# Antibody Fv variants against a Paenibacillus DUF1877 protein

The target was a DUF1877 family protein from Paenibacillus. Its site consisted mostly of loops, with some helix and strand, and mixed aromatic side chains with acidic ones.

Target sequence: MKIYRLDELEGSCYIEVLPGPYRNRCWNVDSIYMDEETFGYLESAVEKEYEPYDHYAFNELDAERWRRIVNRLEETLIFLKGRPQAEELKEHIGFIFTSSETDFIEALEENMDQLIRLMQEFVDWIAFQLQNHKVISILGI

Starting Fv: VH: QVQLVQSGAEVKKPGASVKVSCKAFGYTFTNYALHWVRQAPGQGLEWVGWIIPGFGNTNYAQKFQGRVTMTRDTSISTAYMELSRLRSDDTAVYYCARPGYKKRYFGIWGQGTMVTVSS VL: DIQMTQSPSSVSASVGDRVTIACRASESVKYALNWYQQRPGKAPQLLIYAAADLASGVPSRFSGSGSGTDFTLTINSLQPEDFATYYCQQRYKTPFTFGGGTKLEIK

Folding the sequences together gives this model.
Amino acid sequence: MKIYRLDELEGSCYIEVLPGPYRNRCWNVDSIYMDEETFGYLESAVEKEYEPYDHYAFNELDAERWRRIVNRLEETLIFLKGRPQAEELKEHIGFIFTSSETDFIEALEENMDQLIRLMQEFVDWIAFQLQNHKVISILGI
Amino acid sequence: QVQLVQSGAEVKKPGASVKVSCKAFGYTFTNYALHWVRQAPGQGLEWVGWIIPGFGNTNYAQKFQGRVTMTRDTSISTAYMELSRLRSDDTAVYYCARPGYKKRYFGIWGQGTMVTVSS
Amino acid sequence: DIQMTQSPSSVSASVGDRVTIACRASESVKYALNWYQQRPGKAPQLLIYAAADLASGVPSRFSGSGSGTDFTLTINSLQPEDFATYYCQQRYKTPFTFGGGTKLEIK
């Protein structure tokens, strides 16, 4: 589980998170990137605050929605840090693919630690970008 | 209803060009990549390329590089694929397709456009 | 380019049979593998995405499995409407190549 920059990408099936509005272009240098499975753990929070969200689309989300998404992710961080049982995970984090849940649970302790670190890094990055941007876009590339 | 509607069948001679259209309905045209796929008679599927309709940037399979041009007109939500220097082995049904993930959408395909190249 | 190899190229089977179709990638595509069903004279339709996830409205007798380079489509208890051609496609990186297809015919 990792947040990438443009020069680290291997392939084309990523989710791009772009500071600012969608400028009709993907693979922007200022963006961060996650593979689809990794971003999938975060998508439940996004979908709950932005109903039109589509994994394959180019989505623009305003700062108000992002603040609510961040709040949901912070609640999820507290939950994960409480070291929940595997059966409780589905109620708090989404698994975008059927295989993702199985793989996550097979190495639960390591994956939970990685997700906590990733989610904290993402929340901090979003908060930083909101200081200078009224919109942050999510692009399915 | 999300839908892709393509232009009608075409018959061309070797060396000519063909331009196939694909009109999008029921969604924001600039919010999704649009792909082109072809299928020769009795053969399998072959990915030709994609276009990002907002900016108009493209990615073509190497086999078609230099012969295919994908464009769009966002004012009428329509994408185009032009294939030049046609050969008999370019005879195929050409599909446009949009990836789909939302619960109500399967992968969305146009109905196909038959292009026949014969001397 | 990532080469996608399907086997077998055709299968004869009866209603009620269980059929498996294999798809192999020349390099890892992780979970980025789709399965399509194509009936004669029709456009392909998405059946399975991300190796194992059924598209909306697809019957539960269809299942997919695998990751990396080796993938399987399984059809349990074949129905008359299942006689079609099946294609895998990798969506890991461009060009998004397809397998050669597997034609499923009534015995």

Binder residues carry H: for the heavy chain or L: for the light chain, and unprefixed residues belong to the target. Numbering is sequential along each chain and follows no antibody scheme. All structures and outcomes were computed, not measured, and real binding may differ. Each step made one mutation in the template, the best design up to that point.

## Step 1: L:p.Tyr31Asp

L:p.Tyr31Asp sharply lowered predicted affinity. In CDR-L1, the tyrosine had rested against Ser99 and hydrogen-bonded to Asp103. The variant could not be placed reliably, so its contacts were unknown, but a short carboxylate would plausibly lose that packing and repel Asp103. The template kept its tyrosine.

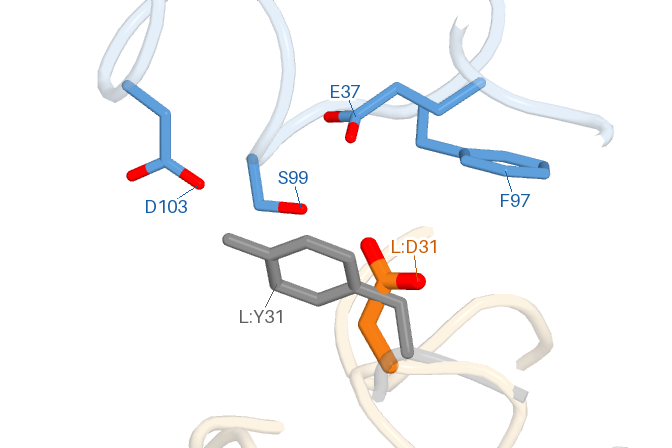
L:p.Tyr31Asp laid onto the earlier pose, with the old side chain gray, the new one orange, and target Glu37, Phe97, Ser99 and Asp103 blue. Here and below, any dashes link polar atoms that lie close in one sampled model; the discussion ignores those that don't recur across predictions.

## Step 2: L:p.Arg91Met

Modelled binding deteriorated greatly after L:p.Arg91Met. This CDR-L3 arginine had only grazed Cys13 and Tyr56, and the methionine variant gave no dependable pose. Such slight contacts did not explain the loss, although a positive charge may suit this acidic site. Arginine stayed.

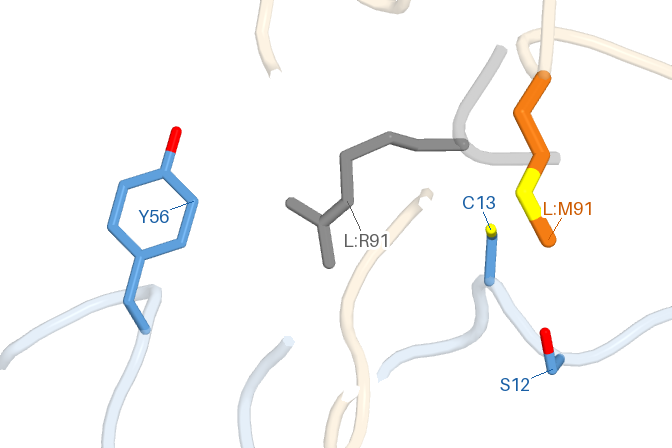
L:p.Arg91Met beside target Ser12, Cys13 and Tyr56.

## Step 3: H:p.Arg104Pro

Adding H:p.Arg104Pro was expected to make binding tighter. The CDR-H3 arginine had made no consistent contact, whereas proline packed against Tyr56. Elsewhere, L:Arg91 gained a salt bridge with Glu36. Proline offers a compact nonpolar surface to aromatic rings and restricts the backbone, and either property could have helped. This variant became the template.

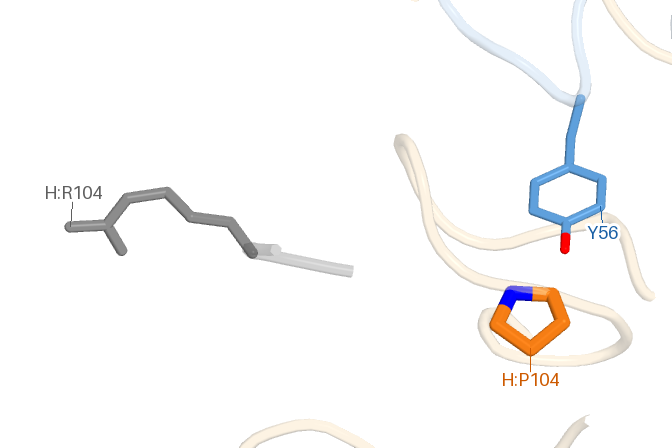
H:p.Arg104Pro beside target Tyr56, with the old binder laid onto the new pose.

## Step 4: H:p.Ala33Ile

H:p.Ala33Ile raised predicted affinity. Alanine in CDR-H1 had scarcely reached Phe58, while isoleucine packed against it. H:Ile52 also gained contact with Trp27, and H:Tyr105 with Tyr56. The larger hydrophobic side chain probably filled spare room and helped settle the heavy chain against these aromatics. The mutation was carried forward.

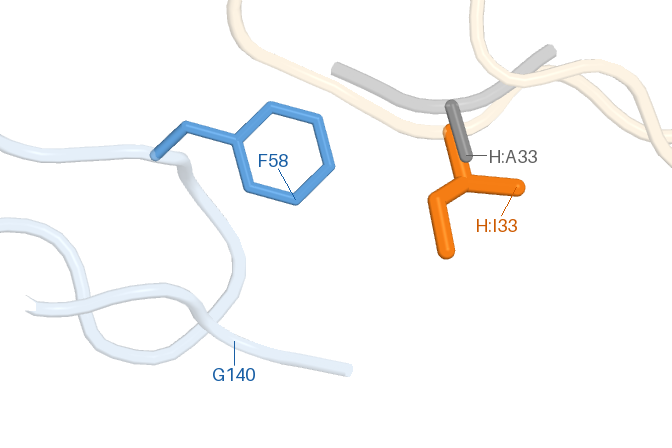
H:p.Ala33Ile with target Phe58 and Gly140.

## Step 5: L:p.Asp53Arg

Computed binding deteriorated severely after L:p.Asp53Arg. The CDR-L2 aspartate had lain against Phe97 and Thr98, hydrogen-bonding to both the backbone and side chain of Thr98. Arginine bonded instead to the backbone of Phe95 and Ile96. L:Tyr31 lost its hydrogen bond and packing with Asp103, and L:Tyr49 lost contact with Phe97, suggesting that the long cation disturbed the surrounding light-chain patch. The template was unchanged.

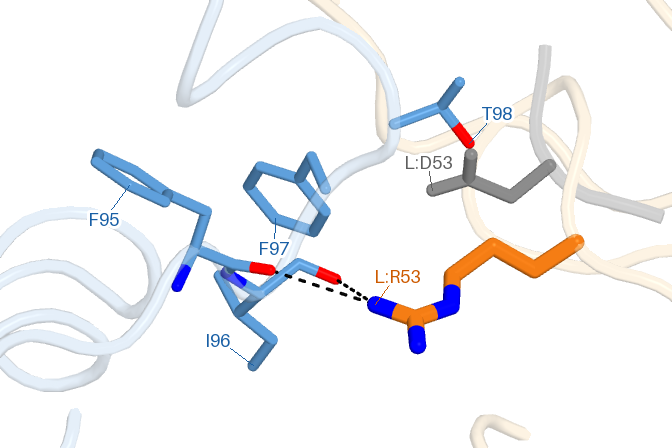
L:p.Asp53Arg with target Phe95, Ile96, Phe97 and Thr98.

## Step 6: L:p.Tyr92Phe

Introducing L:p.Tyr92Phe was expected to make little difference to binding. Both residues at this CDR-L3 position formed a backbone-to-backbone hydrogen bond with Ser12. That bond did not involve the hydroxyl, which may be why its removal was tolerated. The template retained tyrosine.

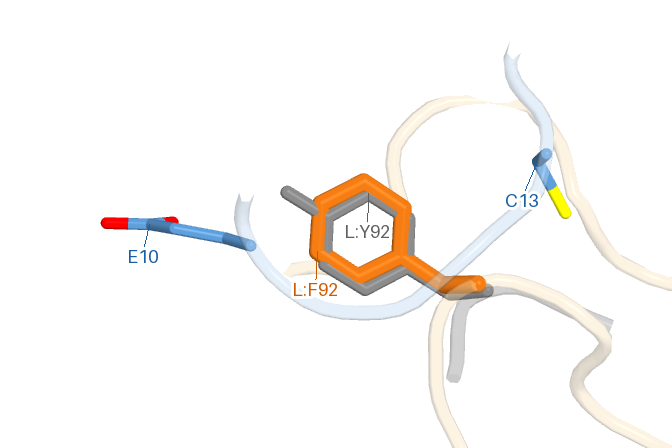
L:p.Tyr92Phe near target Glu10 and Cys13.

## Step 7: H:p.Tyr101His

H:p.Tyr101His left predicted affinity about the same. In the template, this CDR-H3 tyrosine lay against Asp54, and histidine replaced that packing with a hydrogen bond. The L:Tyr92 backbone gained a bond to Ser12, while packing was lost between H:Tyr105 and Tyr56 and between L:Tyr31 and Asp103. The gains and losses may have cancelled, and histidine was not adopted.

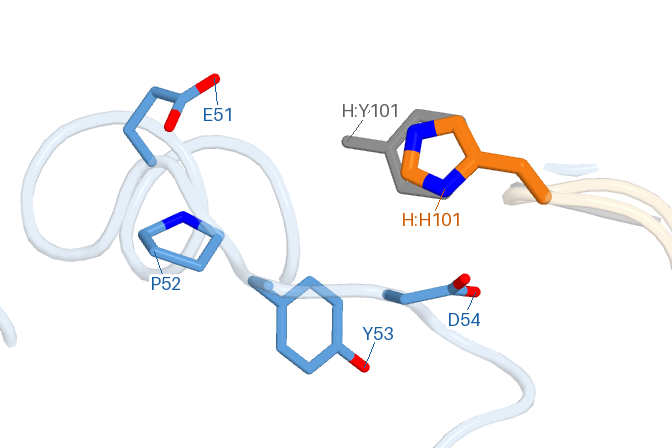
H:p.Tyr101His with target Glu51, Pro52, Tyr53 and Asp54.

## Step 8: H:p.Asn31Met

Modelled binding remained comparable after H:p.Asn31Met. The backbone of this CDR-H1 residue hydrogen-bonded to the backbone of Phe58 before and after. Exchanging a polar amide for a longer, nonpolar side chain added no contact, and the template stayed as it was.

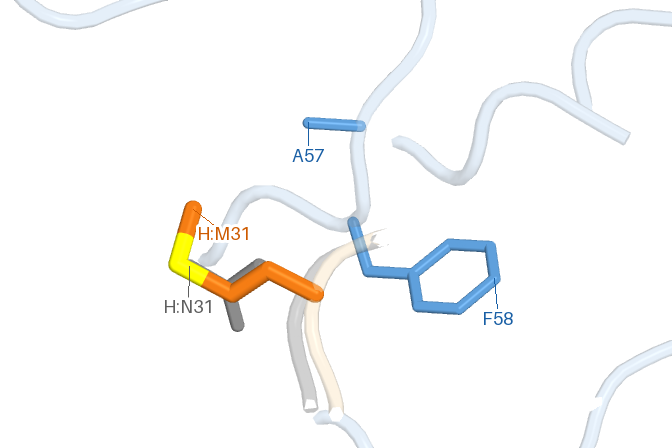
H:p.Asn31Met beside target Ala57 and Phe58.

## Step 9: H:p.Asn31Val

With H:p.Asn31Val, binding was expected to be much the same. Branched valine also preserved the main-chain bond to Phe58, though L:Tyr31 no longer packed against Asp103. Together with methionine, this suggested that the position worked mainly through its backbone. Asparagine remained.

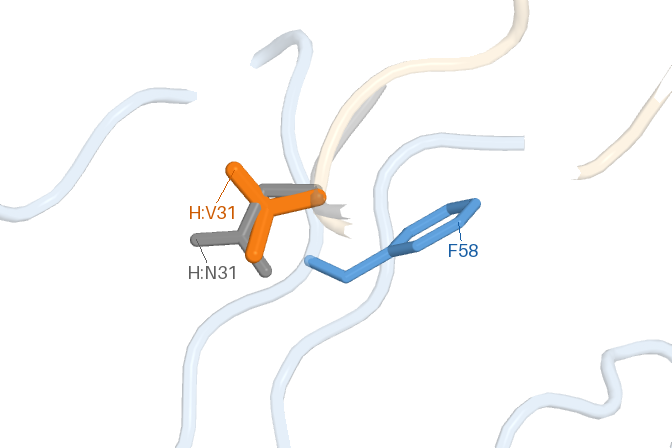
H:p.Asn31Val beside target Phe58.

## Step 10: H:p.Phe55Gly

H:p.Phe55Gly greatly raised predicted affinity. The CDR-H2 phenylalanine had packed against Asn24 and Arg25 while forming a backbone-to-backbone hydrogen bond with Asn24. Glycine kept only the bond, so the contacts alone did not explain the gain. It may have relieved crowding or allowed a loop geometry that is strained for residues with side chains. This variant became the template.

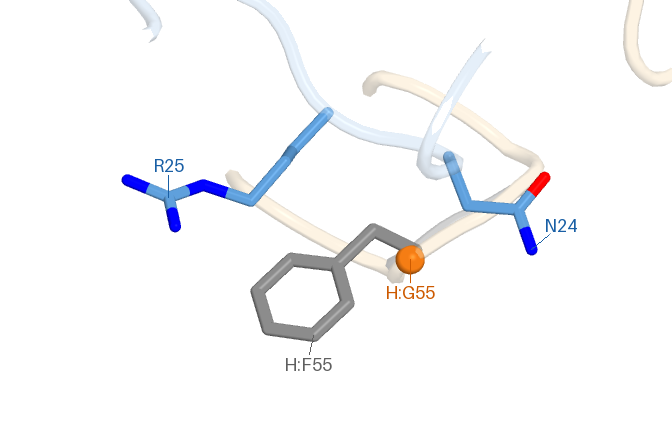
H:p.Phe55Gly with target Asn24 and Arg25.

## Step 11: L:p.Tyr92Thr

Computed binding remained comparable after L:p.Tyr92Thr. Tyrosine in the current template leaned on Gly11, and the smaller threonine gave up that contact but held the main-chain bond with Ser12. As with phenylalanine, the backbone seemed to matter more than the side chain. The mutation was not carried forward.

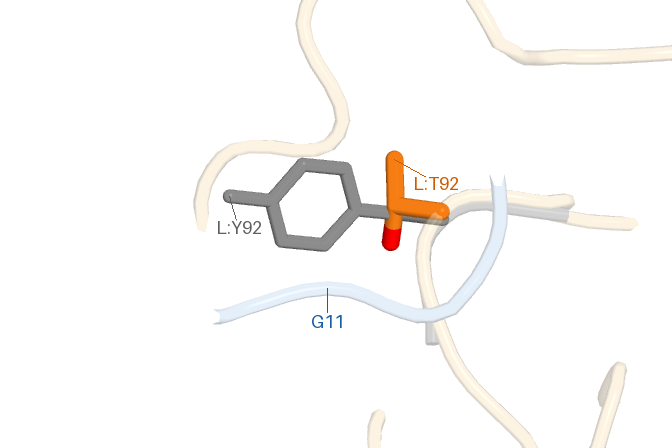
L:p.Tyr92Thr beside target Gly11.

## Step 12: L:p.Arg91Leu

Adding L:p.Arg91Leu was expected to make binding weaker. By now the arginine packed against Cys13, formed a salt bridge with Glu36 and hydrogen-bonded to the backbone of Ile141. Leucine merely brushed Ser12 and Cys13. Like methionine, it lacks a charge and side-chain hydrogen-bond donors, a plausible reason why neither could replace arginine. The template kept L:Arg91.

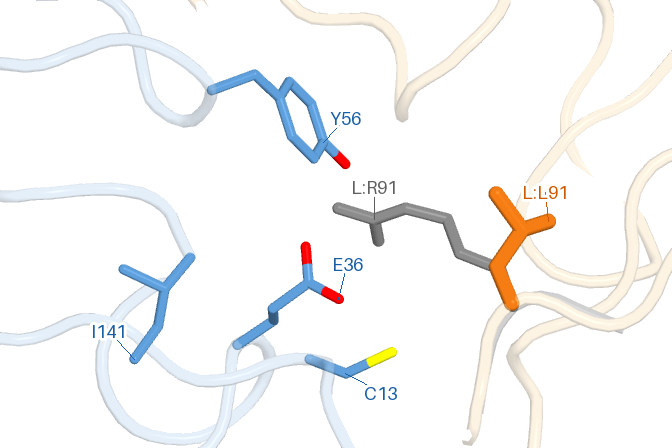
L:p.Arg91Leu with target Cys13, Glu36, Tyr56 and Ile141.

## Step 13: H:p.Gly55Asn

H:p.Gly55Asn steeply lowered predicted affinity. Asparagine packed against Asn24 and hydrogen-bonded to its backbone, but the direct bond between the two backbones was gone. Both an aromatic and a smaller polar residue had now ranked far below glycine, suggesting that this position was best without a side chain. Glycine stayed.

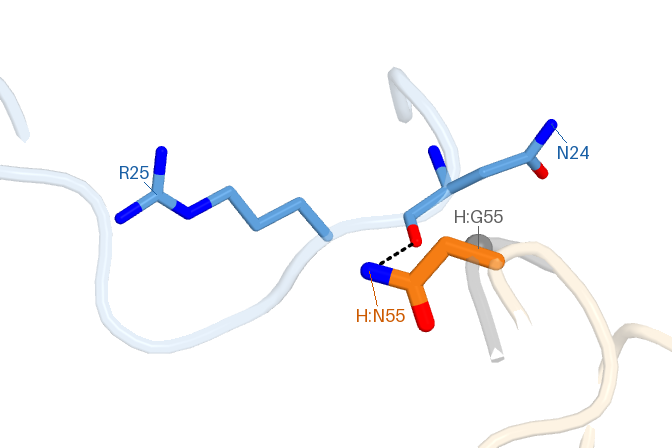
H:p.Gly55Asn with target Asn24 and Arg25.

## Step 14: H:p.Tyr32Glu

Modelled binding deteriorated greatly after H:p.Tyr32Glu. The CDR-H1 tyrosine had hydrogen-bonded to Asp54 and lain across Asp54, Tyr56 and Ala57. Glutamate retained only the Ala57 packing and brought a negative charge close to Asp54. Packing of L:Tyr31 on Asp103 and L:Tyr49 on Phe97 also disappeared. Repulsion and loss of the ring probably both contributed, and the mutation was dropped.

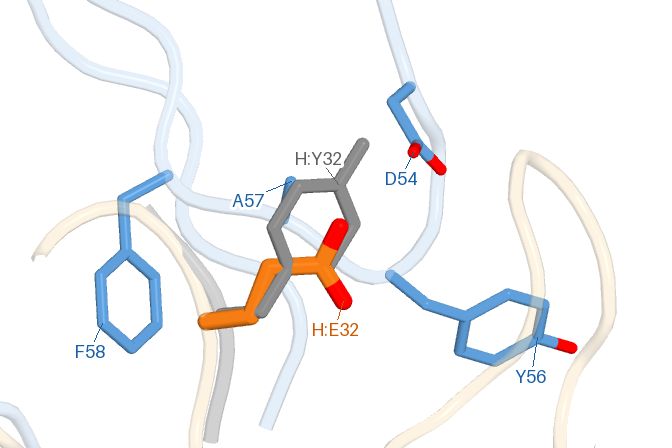
H:p.Tyr32Glu with target Asp54, Tyr56, Ala57 and Phe58.

## Step 15: H:p.Lys103Trp

Introducing H:p.Lys103Trp was expected to leave binding about the same. Lysine and tryptophan at this CDR-H3 position each only skimmed Tyr56, so the large ring apparently found no useful surface. The neighbouring H:Lys102 lost its packing against Asp54. The template retained lysine.

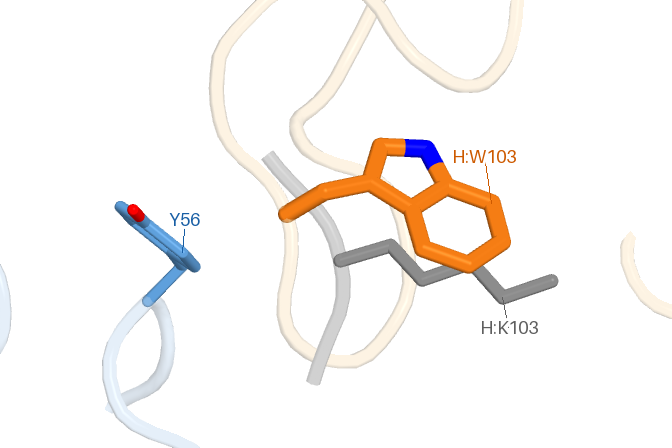
H:p.Lys103Trp beside target Tyr56.

## The design with H:p.Ala33Ile, H:p.Phe55Gly and H:p.Arg104Pro

The best design of the series was the template from step 10, carrying these three heavy-chain mutations. It ranked far above the start, and its interface was predicted with confidence.

Final Fv: VH: QVQLVQSGAEVKKPGASVKVSCKAFGYTFTNYILHWVRQAPGQGLEWVGWIIPGGGNTNYAQKFQGRVTMTRDTSISTAYMELSRLRSDDTAVYYCARPGYKKPYFGIWGQGTMVTVSS VL: DIQMTQSPSSVSASVGDRVTIACRASESVKYALNWYQQRPGKAPQLLIYAAADLASGVPSRFSGSGSGTDFTLTINSLQPEDFATYYCQQRYKTPFTFGGGTKLEIK

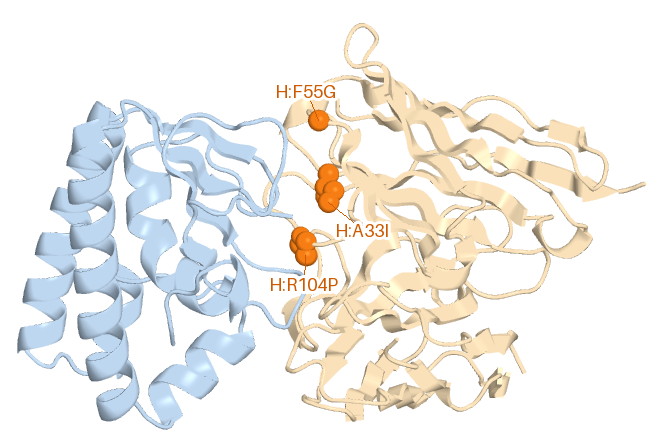
The whole final complex, with the target pale blue, the binder pale orange and the side chains that differ from the start as orange spheres.

## What this target wanted from a binder

On the heavy chain, the predictions favored aromatic and nonpolar side chains against the target's hydrophobic residues. H:Tyr32, H:Pro99 and H:Pro104 met Tyr56, with H:Tyr32 also bonding to Asp54. H:Trp50 and H:Ile52, neither of which was varied, lay against Trp27. Isoleucine was preferred to alanine at H:33, where it touched Phe58 when introduced and Ile141 in the final model. At H:55, the preference was strongly for glycine, bonded backbone to backbone with Asn24.

On the light chain, they favored specific polar partners: L:Tyr31 for Asp103, the short L:Asp53 for Thr98, and the positive L:Arg91 for Glu36 and the Ile141 backbone. H:31 and L:92, which bonded through their backbones, tolerated the substitutions tried without clear benefit, as did H:101 and H:103.

The predictions argued against acids in place of L:Tyr31 or H:Tyr32, both of which faced target aspartates. They also disfavored arginine at L:53, methionine or leucine at L:91, and phenylalanine or asparagine at H:55, even though those last side chains added packing.